The binder, an antibody Fv, covered a patch of strands, loops and helix on a Mesorhizobium protein containing a HicB-like antitoxin domain. The strands presented a phenylalanine and an arginine among small residues, while the helix and the loop after it mixed acidic and hydrophobic side chains.

Target sequence: MKNYFALVDKDPDSAFGIRFPDIPGCFSAAGAAEDIVPNAIEALRLWAEDMLVPEPSVRKTIVALPDIRNALANGAQLVSVPLTGGK

Starting design: VH: QVQLVQSGAEVKKPGASVKVSCKASGYTFTSYGMHWVRQAPGQGLEWVGWIFPALNETFYAQKFRGRVTMTRDTSISTAYMELSRLRSDDTAVYYCARGLRSVASPRGALDPWGRGTLVTVSS VL: QAVLTQPPSVSGAPGQRVTISCTGSSSINIGRSYVHWYQQLPGTAPKLLIYENNKRPSGVPDRFSGSKSGTSASLAITGLQAEDEADYYCQSYDFSTDEFVFGGGTQLTVL

Folding the sequences together gives this model.
């Protein structure tokens, strides 16, 4: 089972925003914190139904990216999200 | 009930800009992508682009890059599309349409649609 | 330059079955992506009719059905009714440009 890091942030008057550094264009959102991981899992699964999914990067590689470092410095978080296969 | 209410019809001269609004209600505005699709008189549907409000991420069809800007105001659940340097062939009904699923997949279906905003560009 | 090709028009008598095809150009791999269908009644906005190849939203009668095989998708309408007279659009995704693509539309006439 492969796991991908999702970057999670929240602006005022907004749901949590969810993106995948390894998978540009794969987005999700959650109205409550408890929905972050379930919604991220669904987004990743739907992406994989239609698209090739690149190999996941390790945390060290992800946090070294300048845009990710800036986001984390401004209160974003990384969560680990499993790619659930067709079962 | 989920609704998308668009701004009223616009008449513009060539070279001007137009900004169309789309106010969402009945769902969590920031959790779904918002698409813009246009339809010239007697013609088919043409995708203009989309915005994902929670992330303020946008993607525009290549045909419109450089002339279109999509924005949103999350405090009033409203999406906007601005098209600049208007030409007569920009005359169309402009629809906003929500991504069907609460997941921002750009490959999904669109439901519901706004009623459309007629933009007429005439000299 | 991705194209989803639909017949420009189809017709049928009340009670009959009609089908509307949607075929992707080489740059659109319908086999890899979902196909969605929209109904547009005269003077109205499009309405989602079929999503993800063959699923019906709530409120859409089961006489509307969708299928996909290879590089082609099909919308079937059975028990044709006068109210079905509309334009029908397929929609998919162009993986080469990352853009949504609509078919050219099919005008259905009920005789």
């Amino acid at each position: 089972m492969k796991n991908y890091f999702a970057l999670v942030d929240k602006d005022p008057d907004s749901a949590f925003g969810i993106r995948f550094p390894d998978i540009p264009g794969c987005f999700s959102a959650a109205g409550a914190a408890e929905d972050i991981v379930p919604n991220a899992i669904e987004a990743l699964r739907l992406w994989a139904e239609d698209m090739l999914v690149p190999e996941p990067s390790v945390r060290k590689t992800i946090v070294a990216l300048p845009d990710i470092r800036n986001a984390l410095a401004n209160g974003a978080q990384l969560v680990s999200v499993p790619l659930t296969g067709g079962k | 009930q989920v609704q998308l209410v668009q701004s009223g019809a616009e008449v513009k001269k060539p070279g001007a800009s137009v900004k169309v609004s789309c106010k969402a209600s009945g769902y969590t505005f920031t959790s779904y992508g918002m698409h813009w699709v246009r339809q010239a008189p007697g013609q088919g549907l043409e995708w203009v682009g989309w915005i994902f409000p929670a992330l303020n991420e946008t993607f525009y069809a290549q045909k419109f890059r450089g002339r279109v800007t999509m924005t949103r105001d999350t405090s009033i659940s409203t999406a906007y599309m601005e098209l600049s340097r208007l030409r007569s062939d920009d005359t169309a009904v402009y629809y906003c349409a929500r991504g069907l699923r609460s997941v921002a997949s750009p490959r999904g279906a669109l439901d519901p649609w706004g009623r459309g905003t007629l933009v007429t560009v005439s000299s | 330059q991705a194209v989803l090709t639909q017949p420009p028009s189809v017709s049928g008598a009340p009670g009959q079955r009609v089908t509307i095809s949607c075929t992707g150009s080489s740059s659109i791999n319908i086999g890899r992506s979902y196909v969605h269908w929209y109904q547009q009644l005269p003077g109205t906005a499009p309405k989602l009719l079929i999503y993800e190849n063959n699923k019906r939203p709530s409120g859409v009668p089961d006489r509307f059905s969708g299928s996909k095989s290879g590089t082609s998708a099909s919308l079937a309408i059975t028990g044709l009714q006068a109210e079905d007279e509309a334009d029908y659009y397929c929609q998919s995704y162009d993986f080469s440009t990352d853009e949504f693509v609509f078919g050219g539309g099919t005008q259905l006439t009920v005789l």

All structures and outcomes here were computed rather than measured, and real binding may differ. Residues were numbered sequentially along each chain. Those marked heavy or light belong to the binder, and all others to the target. Each round edited the best design so far, called the baseline.

## Round 1

The predicted result of heavy Trp50Tyr + Glu57Asp + Pro106Gln was far poorer binding. Heavy Glu57 had formed a salt bridge with target Arg19 and rested on Phe27, which heavy Trp50 grazed; heavy Pro106 had no stable contact. The variant could not be placed reliably. The shorter aspartate may have fallen short of Arg19.

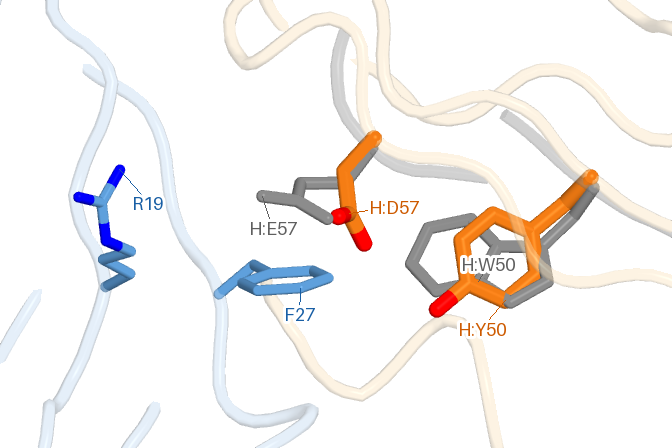
Heavy Glu57Asp + Trp50Tyr near target Arg19 and Phe27, with old side chains gray, new ones orange and target residues blue. Each close-up shows one of several predicted models, with close polar atoms joined by dashes; the text goes by what most predictions agree on, which may be fewer bonds.

## Round 2

Owing to heavy Leu55Asn + Ser102Phe, the modelled complex weakened greatly. Heavy Leu55 had lain across target Gly17, Arg19 and Phe27, and heavy Ser102 had brushed Ala29. No dependable pose emerged, leaving lost hydrophobic cover and crowding as possible causes.

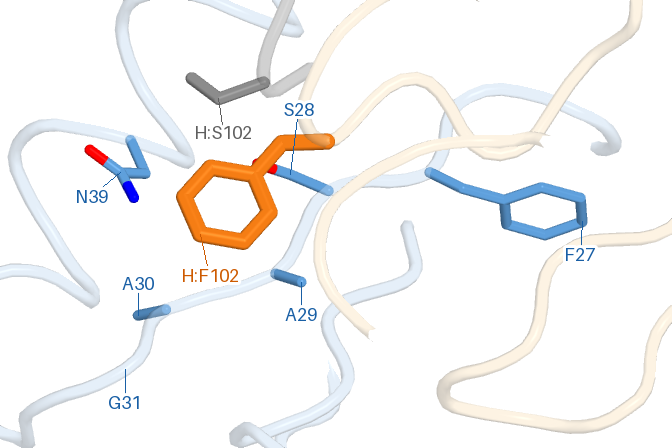
Heavy Ser102Phe, laid onto the earlier design's pose, near target Phe27 to Gly31 and Asn39.

## Round 3

The heavy Arg101Ile + Ala104Tyr variant looked, in prediction, neither better nor worse than the baseline and was not kept. Heavy Ile101 gave up the salt bridge to target Glu42 and only skimmed Leu46. Heavy Tyr104 retained alanine's packing and backbone hydrogen bond with Phe27. The salt bridge therefore seemed dispensable, unless the tyrosine compensated.

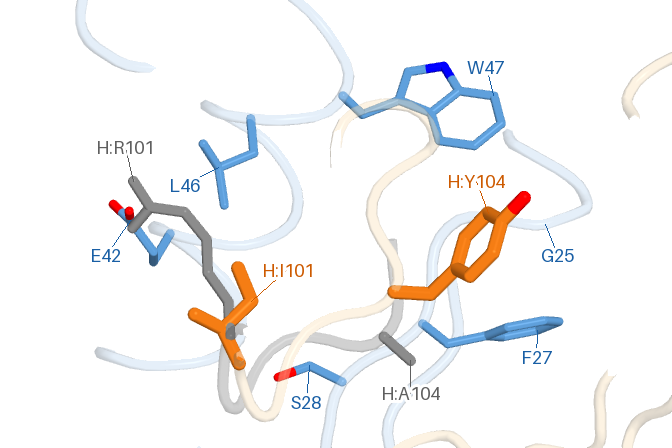
Heavy Arg101Ile + Ala104Tyr with target Phe27, Glu42 and Leu46.

## Round 4

The heavy Ser102Ile + heavy Arg107Asp + light Tyr34Ala variant was predicted to bind far less strongly than the baseline. Heavy Arg107 had leaned on target Asp50, and light Tyr34 had hydrogen-bonded to Glu49. The new pose was uncertain, but aspartate plausibly repelled this acidic pair, and alanine lacked the bonding hydroxyl.

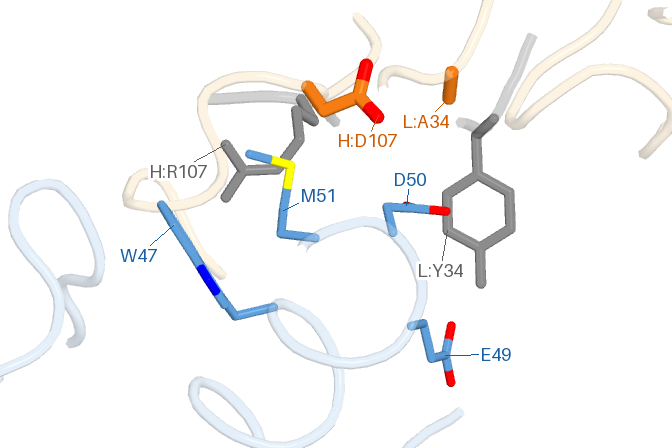
Heavy Arg107Asp + light Tyr34Ala beside target Glu49 and Asp50.

## Round 5

The heavy Trp50Phe + Arg107Lys change decreased predicted affinity. Heavy Phe50 lost tryptophan's marginal contact with target Phe27, while heavy Lys107 stayed against Asp50 and added a salt bridge. Keeping an aromatic ring and a positive charge was apparently insufficient.

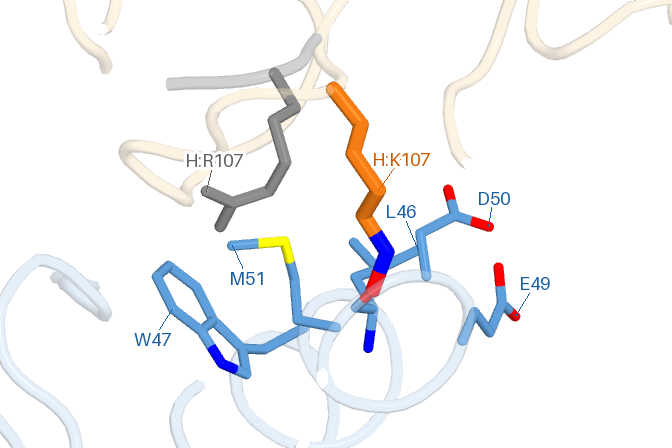
Heavy Arg107Lys near target Glu49, Asp50 and Met51.

## Round 6

For computed binding, heavy Thr30His + light Ser33Asn was detrimental. Heavy Thr30 had packed against target Ser14 and hydrogen-bonded to the Ala15 backbone; histidine merely rested on Ala15. Light Asn33 lost a faint contact with Asp50. Elsewhere, heavy Leu55 parted from Arg19 and light Phe95 from Asp50, and heavy Arg101 exchanged its Glu42 salt bridge for contact with Leu46.

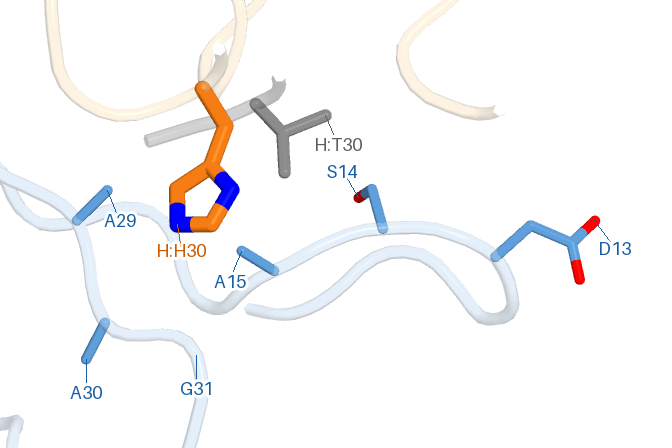
Heavy Thr30His beside target Asp13, Ser14 and Ala15.

## Round 7

The predicted result of heavy Thr30Ser + light Phe95Tyr was improved binding, and both edits were carried forward. Heavy Ser30 kept threonine's contacts and added a hydrogen bond to target Ser14. Light Tyr95 still lay against Asp50 and Met51 but also hydrogen-bonded to Asp50, and heavy Ser75 reached Asp13. Either edit may have helped by adding a polar bond without sacrificing packing.

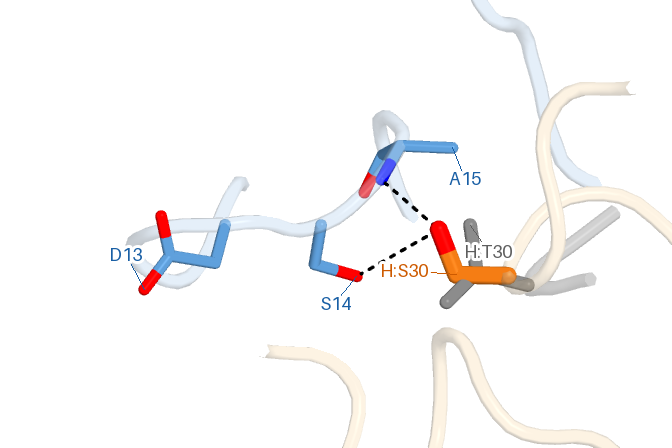
Heavy Thr30Ser with target Asp13, Ser14 and Ala15.

## Round 8

With heavy Glu57Phe + Val103Gln, the modelled complex weakened sharply. No trustworthy pose remained. Phenylalanine could not reproduce heavy Glu57's salt bridge to target Arg19, and glutamine may have been too long where heavy Val103 had met Ala43.

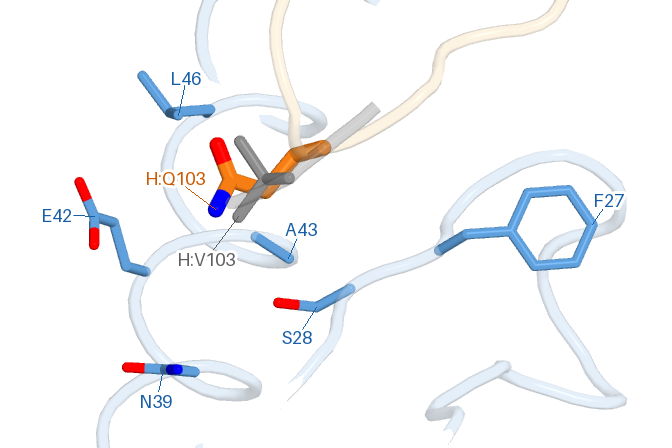
Heavy Val103Gln near target Phe27, Glu42, Ala43 and Leu46.

## Round 9

The heavy Ala54Phe + Ala104Trp variant looked like a far worse binder than the baseline in prediction, and its placement was unresolved. Heavy Ala54 had lightly touched target Ser14 to Gly17 and Ala29, while heavy Ala104 had sat on Phe27. Since heavy position 104 had accepted tyrosine, crowding at heavy position 54 seemed likelier, although tryptophan could also have contributed.

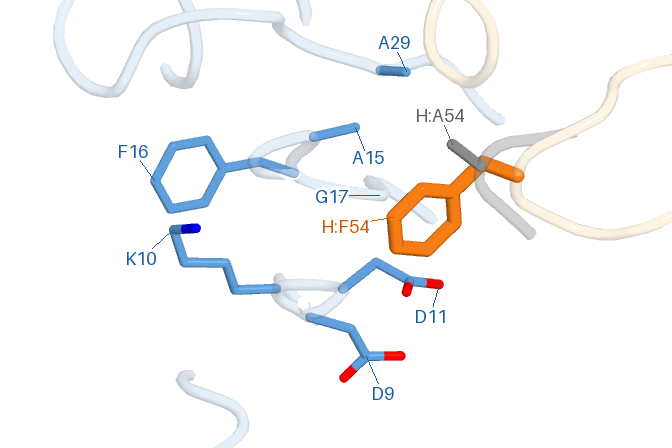
Heavy Ala54Phe near target Ala15, Phe16, Gly17 and Ala29.

## Round 10

The heavy Leu55Phe + Ala104Val variant was computed to bind much less strongly than the baseline. Both positions kept their contacts, and heavy Phe55 added target Ile18. Heavy Pro106 reached Trp47 and light Tyr95 bonded to the Asp50 backbone, while heavy Ser75 left Asp13. These contacts did not explain the large decline.

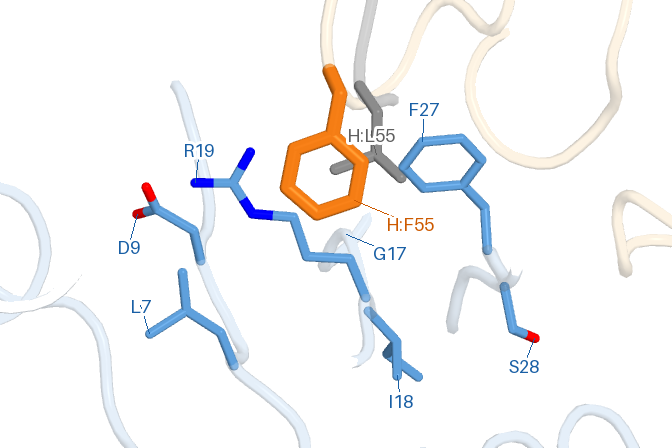
Heavy Leu55Phe with target Gly17, Ile18, Arg19 and Phe27.

## Round 11

The heavy Ser30Lys + Ala54Tyr + Val103Thr change greatly decreased predicted affinity and left no credible pose. It removed the serine that had bonded to target Ser14 and Ala15, made the side chain facing Ala43 more polar, and again put a ring at heavy position 54, where space was probably scarce.

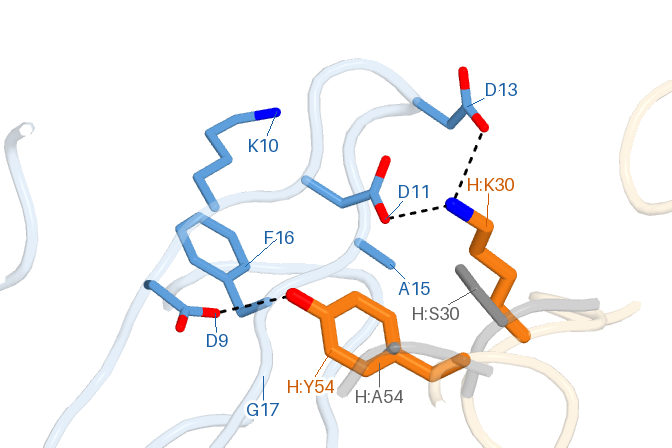
Heavy Ser30Lys + Ala54Tyr near target Asp11, Asp13 and Ala15 to Gly17.

## Round 12

For modelled binding, heavy Val103Ser + heavy Pro106Arg + light Ser33Gly was beneficial, and all three edits entered the baseline. Whereas valine had contacted target Ala43, heavy Ser103 hydrogen-bonded to the Gly25 and Phe27 backbones and packed against Cys26 and Phe27. Heavy Ala104 moved from Phe27 to Leu46, and heavy Ser102 lost its backbone bond to Ser28, suggesting that the loop had shifted.

Unlike proline, heavy Arg106 lay against Trp47 and Met51, plausibly through its long aliphatic stem. Heavy Arg72 gained a salt bridge to Asp11, while light position 33 had no stable contact before or after. No single edit could be credited.

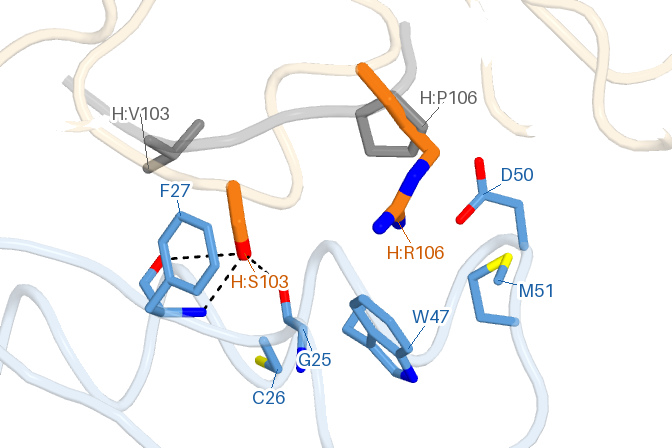
Heavy Val103Ser + Pro106Arg, with the old binder laid onto the new pose, near target Gly25 to Phe27, Trp47 and Met51.

## Round 13

The predicted result of heavy Leu55Asp + Ser103Gln + Arg107His was much poorer binding, without a reliable pose. Aspartate brought charge where leucine had covered target Phe27, and glutamine replaced the serine bonded to the target backbone. Histidine, shorter and mostly neutral, was unlikely to sustain the salt bridges heavy Arg107 now made with Glu49 and Asp50.

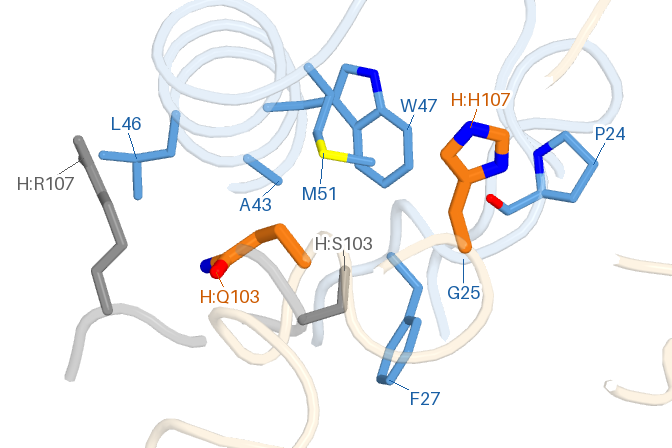
Heavy Ser103Gln + Arg107His near target Gly25, Phe27, Trp47 and Met51.

## Round 14

Owing to heavy Ser30Phe + Ser103Asn, the computed complex weakened. Heavy Phe30 spread over target Ala15 and Ala29 to Gly31 but lost the hydrogen bond to Ala15. Heavy Asn103 only grazed Phe27, without serine's bonds, and heavy Thr74 and Ser75 lost contacts with Asp13 and Ser14. Broader packing apparently did not repay these losses.

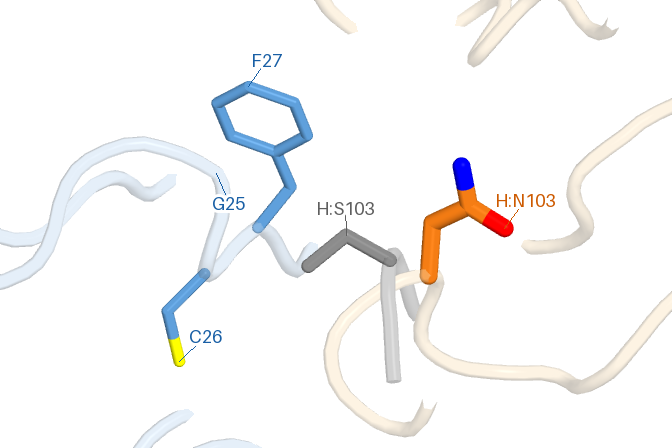
Heavy Ser103Asn beside target Gly25, Cys26 and Phe27.

## Round 15

The heavy Ser30Thr + Phe52Tyr + Leu55Val variant looked like a worse binder than the baseline when modelled. All three positions kept their contacts, and heavy Tyr52 added a hydrogen bond to the target Ala29 backbone. Heavy Thr74 slid from Ser14 toward Pro12, and heavy Arg101 lost its Glu42 salt bridge, but the cause remained unclear.

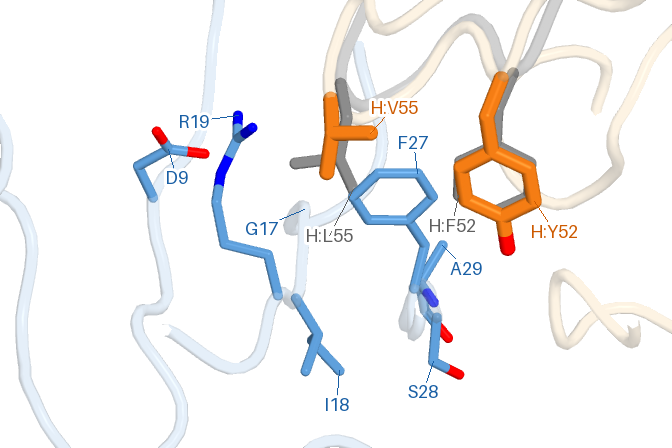
Heavy Phe52Tyr + Leu55Val with target Gly17, Arg19 and Phe27 to Ala29.

## Round 16

The heavy Ser30Asn + light Arg32Ser + light Tyr95Phe variant was expected to bind less strongly than the baseline. Heavy Asn30 touched target Ala15 without serine's hydrogen bond. Light Ser32 lost arginine's bond to the Asp50 backbone, and light Phe95 kept its packing but could not bond to Asp50. Heavy framework contacts with Asp11, Asp13 and Ser14 also disappeared, suggesting loosening on both sides of the site.

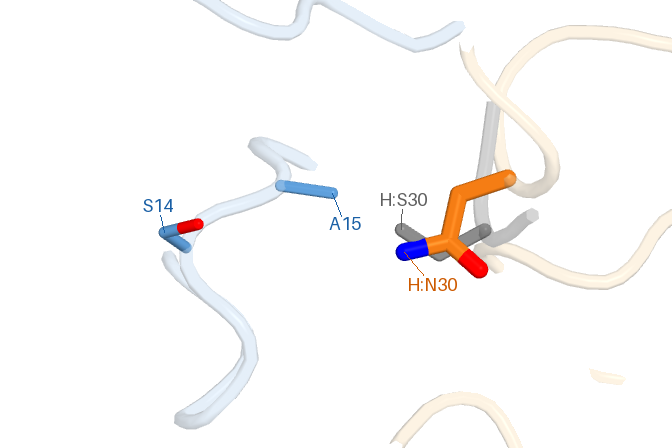
Heavy Ser30Asn beside target Ser14 and Ala15.

## Round 17

The heavy Gly33Phe + Leu110Phe change increased predicted affinity and was kept. Neither position had contacted the target steadily. Heavy Phe33 now packed against target Phe27, while heavy Phe110 remained out of contact. Aromatic packing may have outweighed the loss of heavy Arg101's Glu42 salt bridge and of heavy Ser103's Gly25 bond and backbone pairing with Phe27, although an indirect contribution from heavy Phe110 was possible.

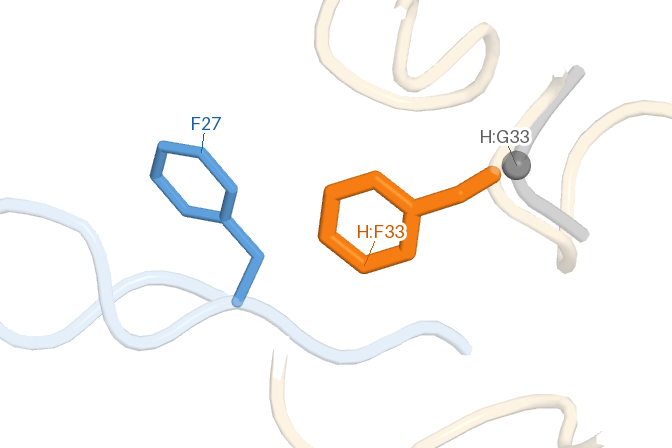
Heavy Gly33Phe with target Phe27.

## The final design and the target's preferences

The round 17 design was the best overall, with a confidently modelled interface and far better predicted binding than the start. It carried heavy Thr30Ser + Gly33Phe + Val103Ser + Pro106Arg + Leu110Phe and light Ser33Gly + Phe95Tyr.

Final design: VH: QVQLVQSGAEVKKPGASVKVSCKASGYTFSSYFMHWVRQAPGQGLEWVGWIFPALNETFYAQKFRGRVTMTRDTSISTAYMELSRLRSDDTAVYYCARGLRSSASRRGAFDPWGRGTLVTVSS VL: QAVLTQPPSVSGAPGQRVTISCTGSSSINIGRGYVHWYQQLPGTAPKLLIYENNKRPSGVPDRFSGSKSGTSASLAITGLQAEDEADYYCQSYDYSTDEFVFGGGTQLTVL

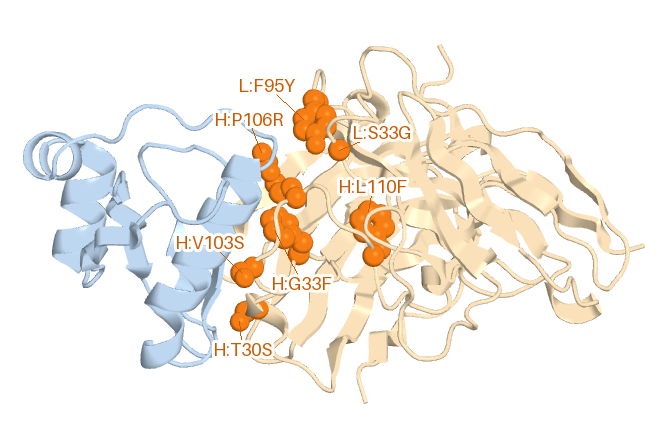
The final complex, with the target pale blue, the binder pale orange and side chains differing from the start as orange spheres.

The predictions favored surrounding target Phe27 with hydrophobic side chains, here heavy Phe33, Trp50, Phe52 and Leu55, with heavy Glu57 pairing with Arg19. Around the acidic Glu49 and Asp50, they favored positive charge and hydrogen-bond donors, supplied by heavy Arg107, light Arg32 and light Tyr95. The loop from Asp11 to Ala15 suited a small hydroxyl side chain at heavy position 30, supported by heavy framework residues Arg72, Thr74 and Ser75. Serine at heavy position 103 accompanied the best designs, although it was not among the main final contacts.

The predictions disfavored variants with bulk at heavy positions 30, 54 or 102, amides at heavy position 103, or replacements of heavy Trp50, Leu55, Glu57 or Arg107, though each was tested only alongside other edits. Added contacts alone did not ensure better predicted binding.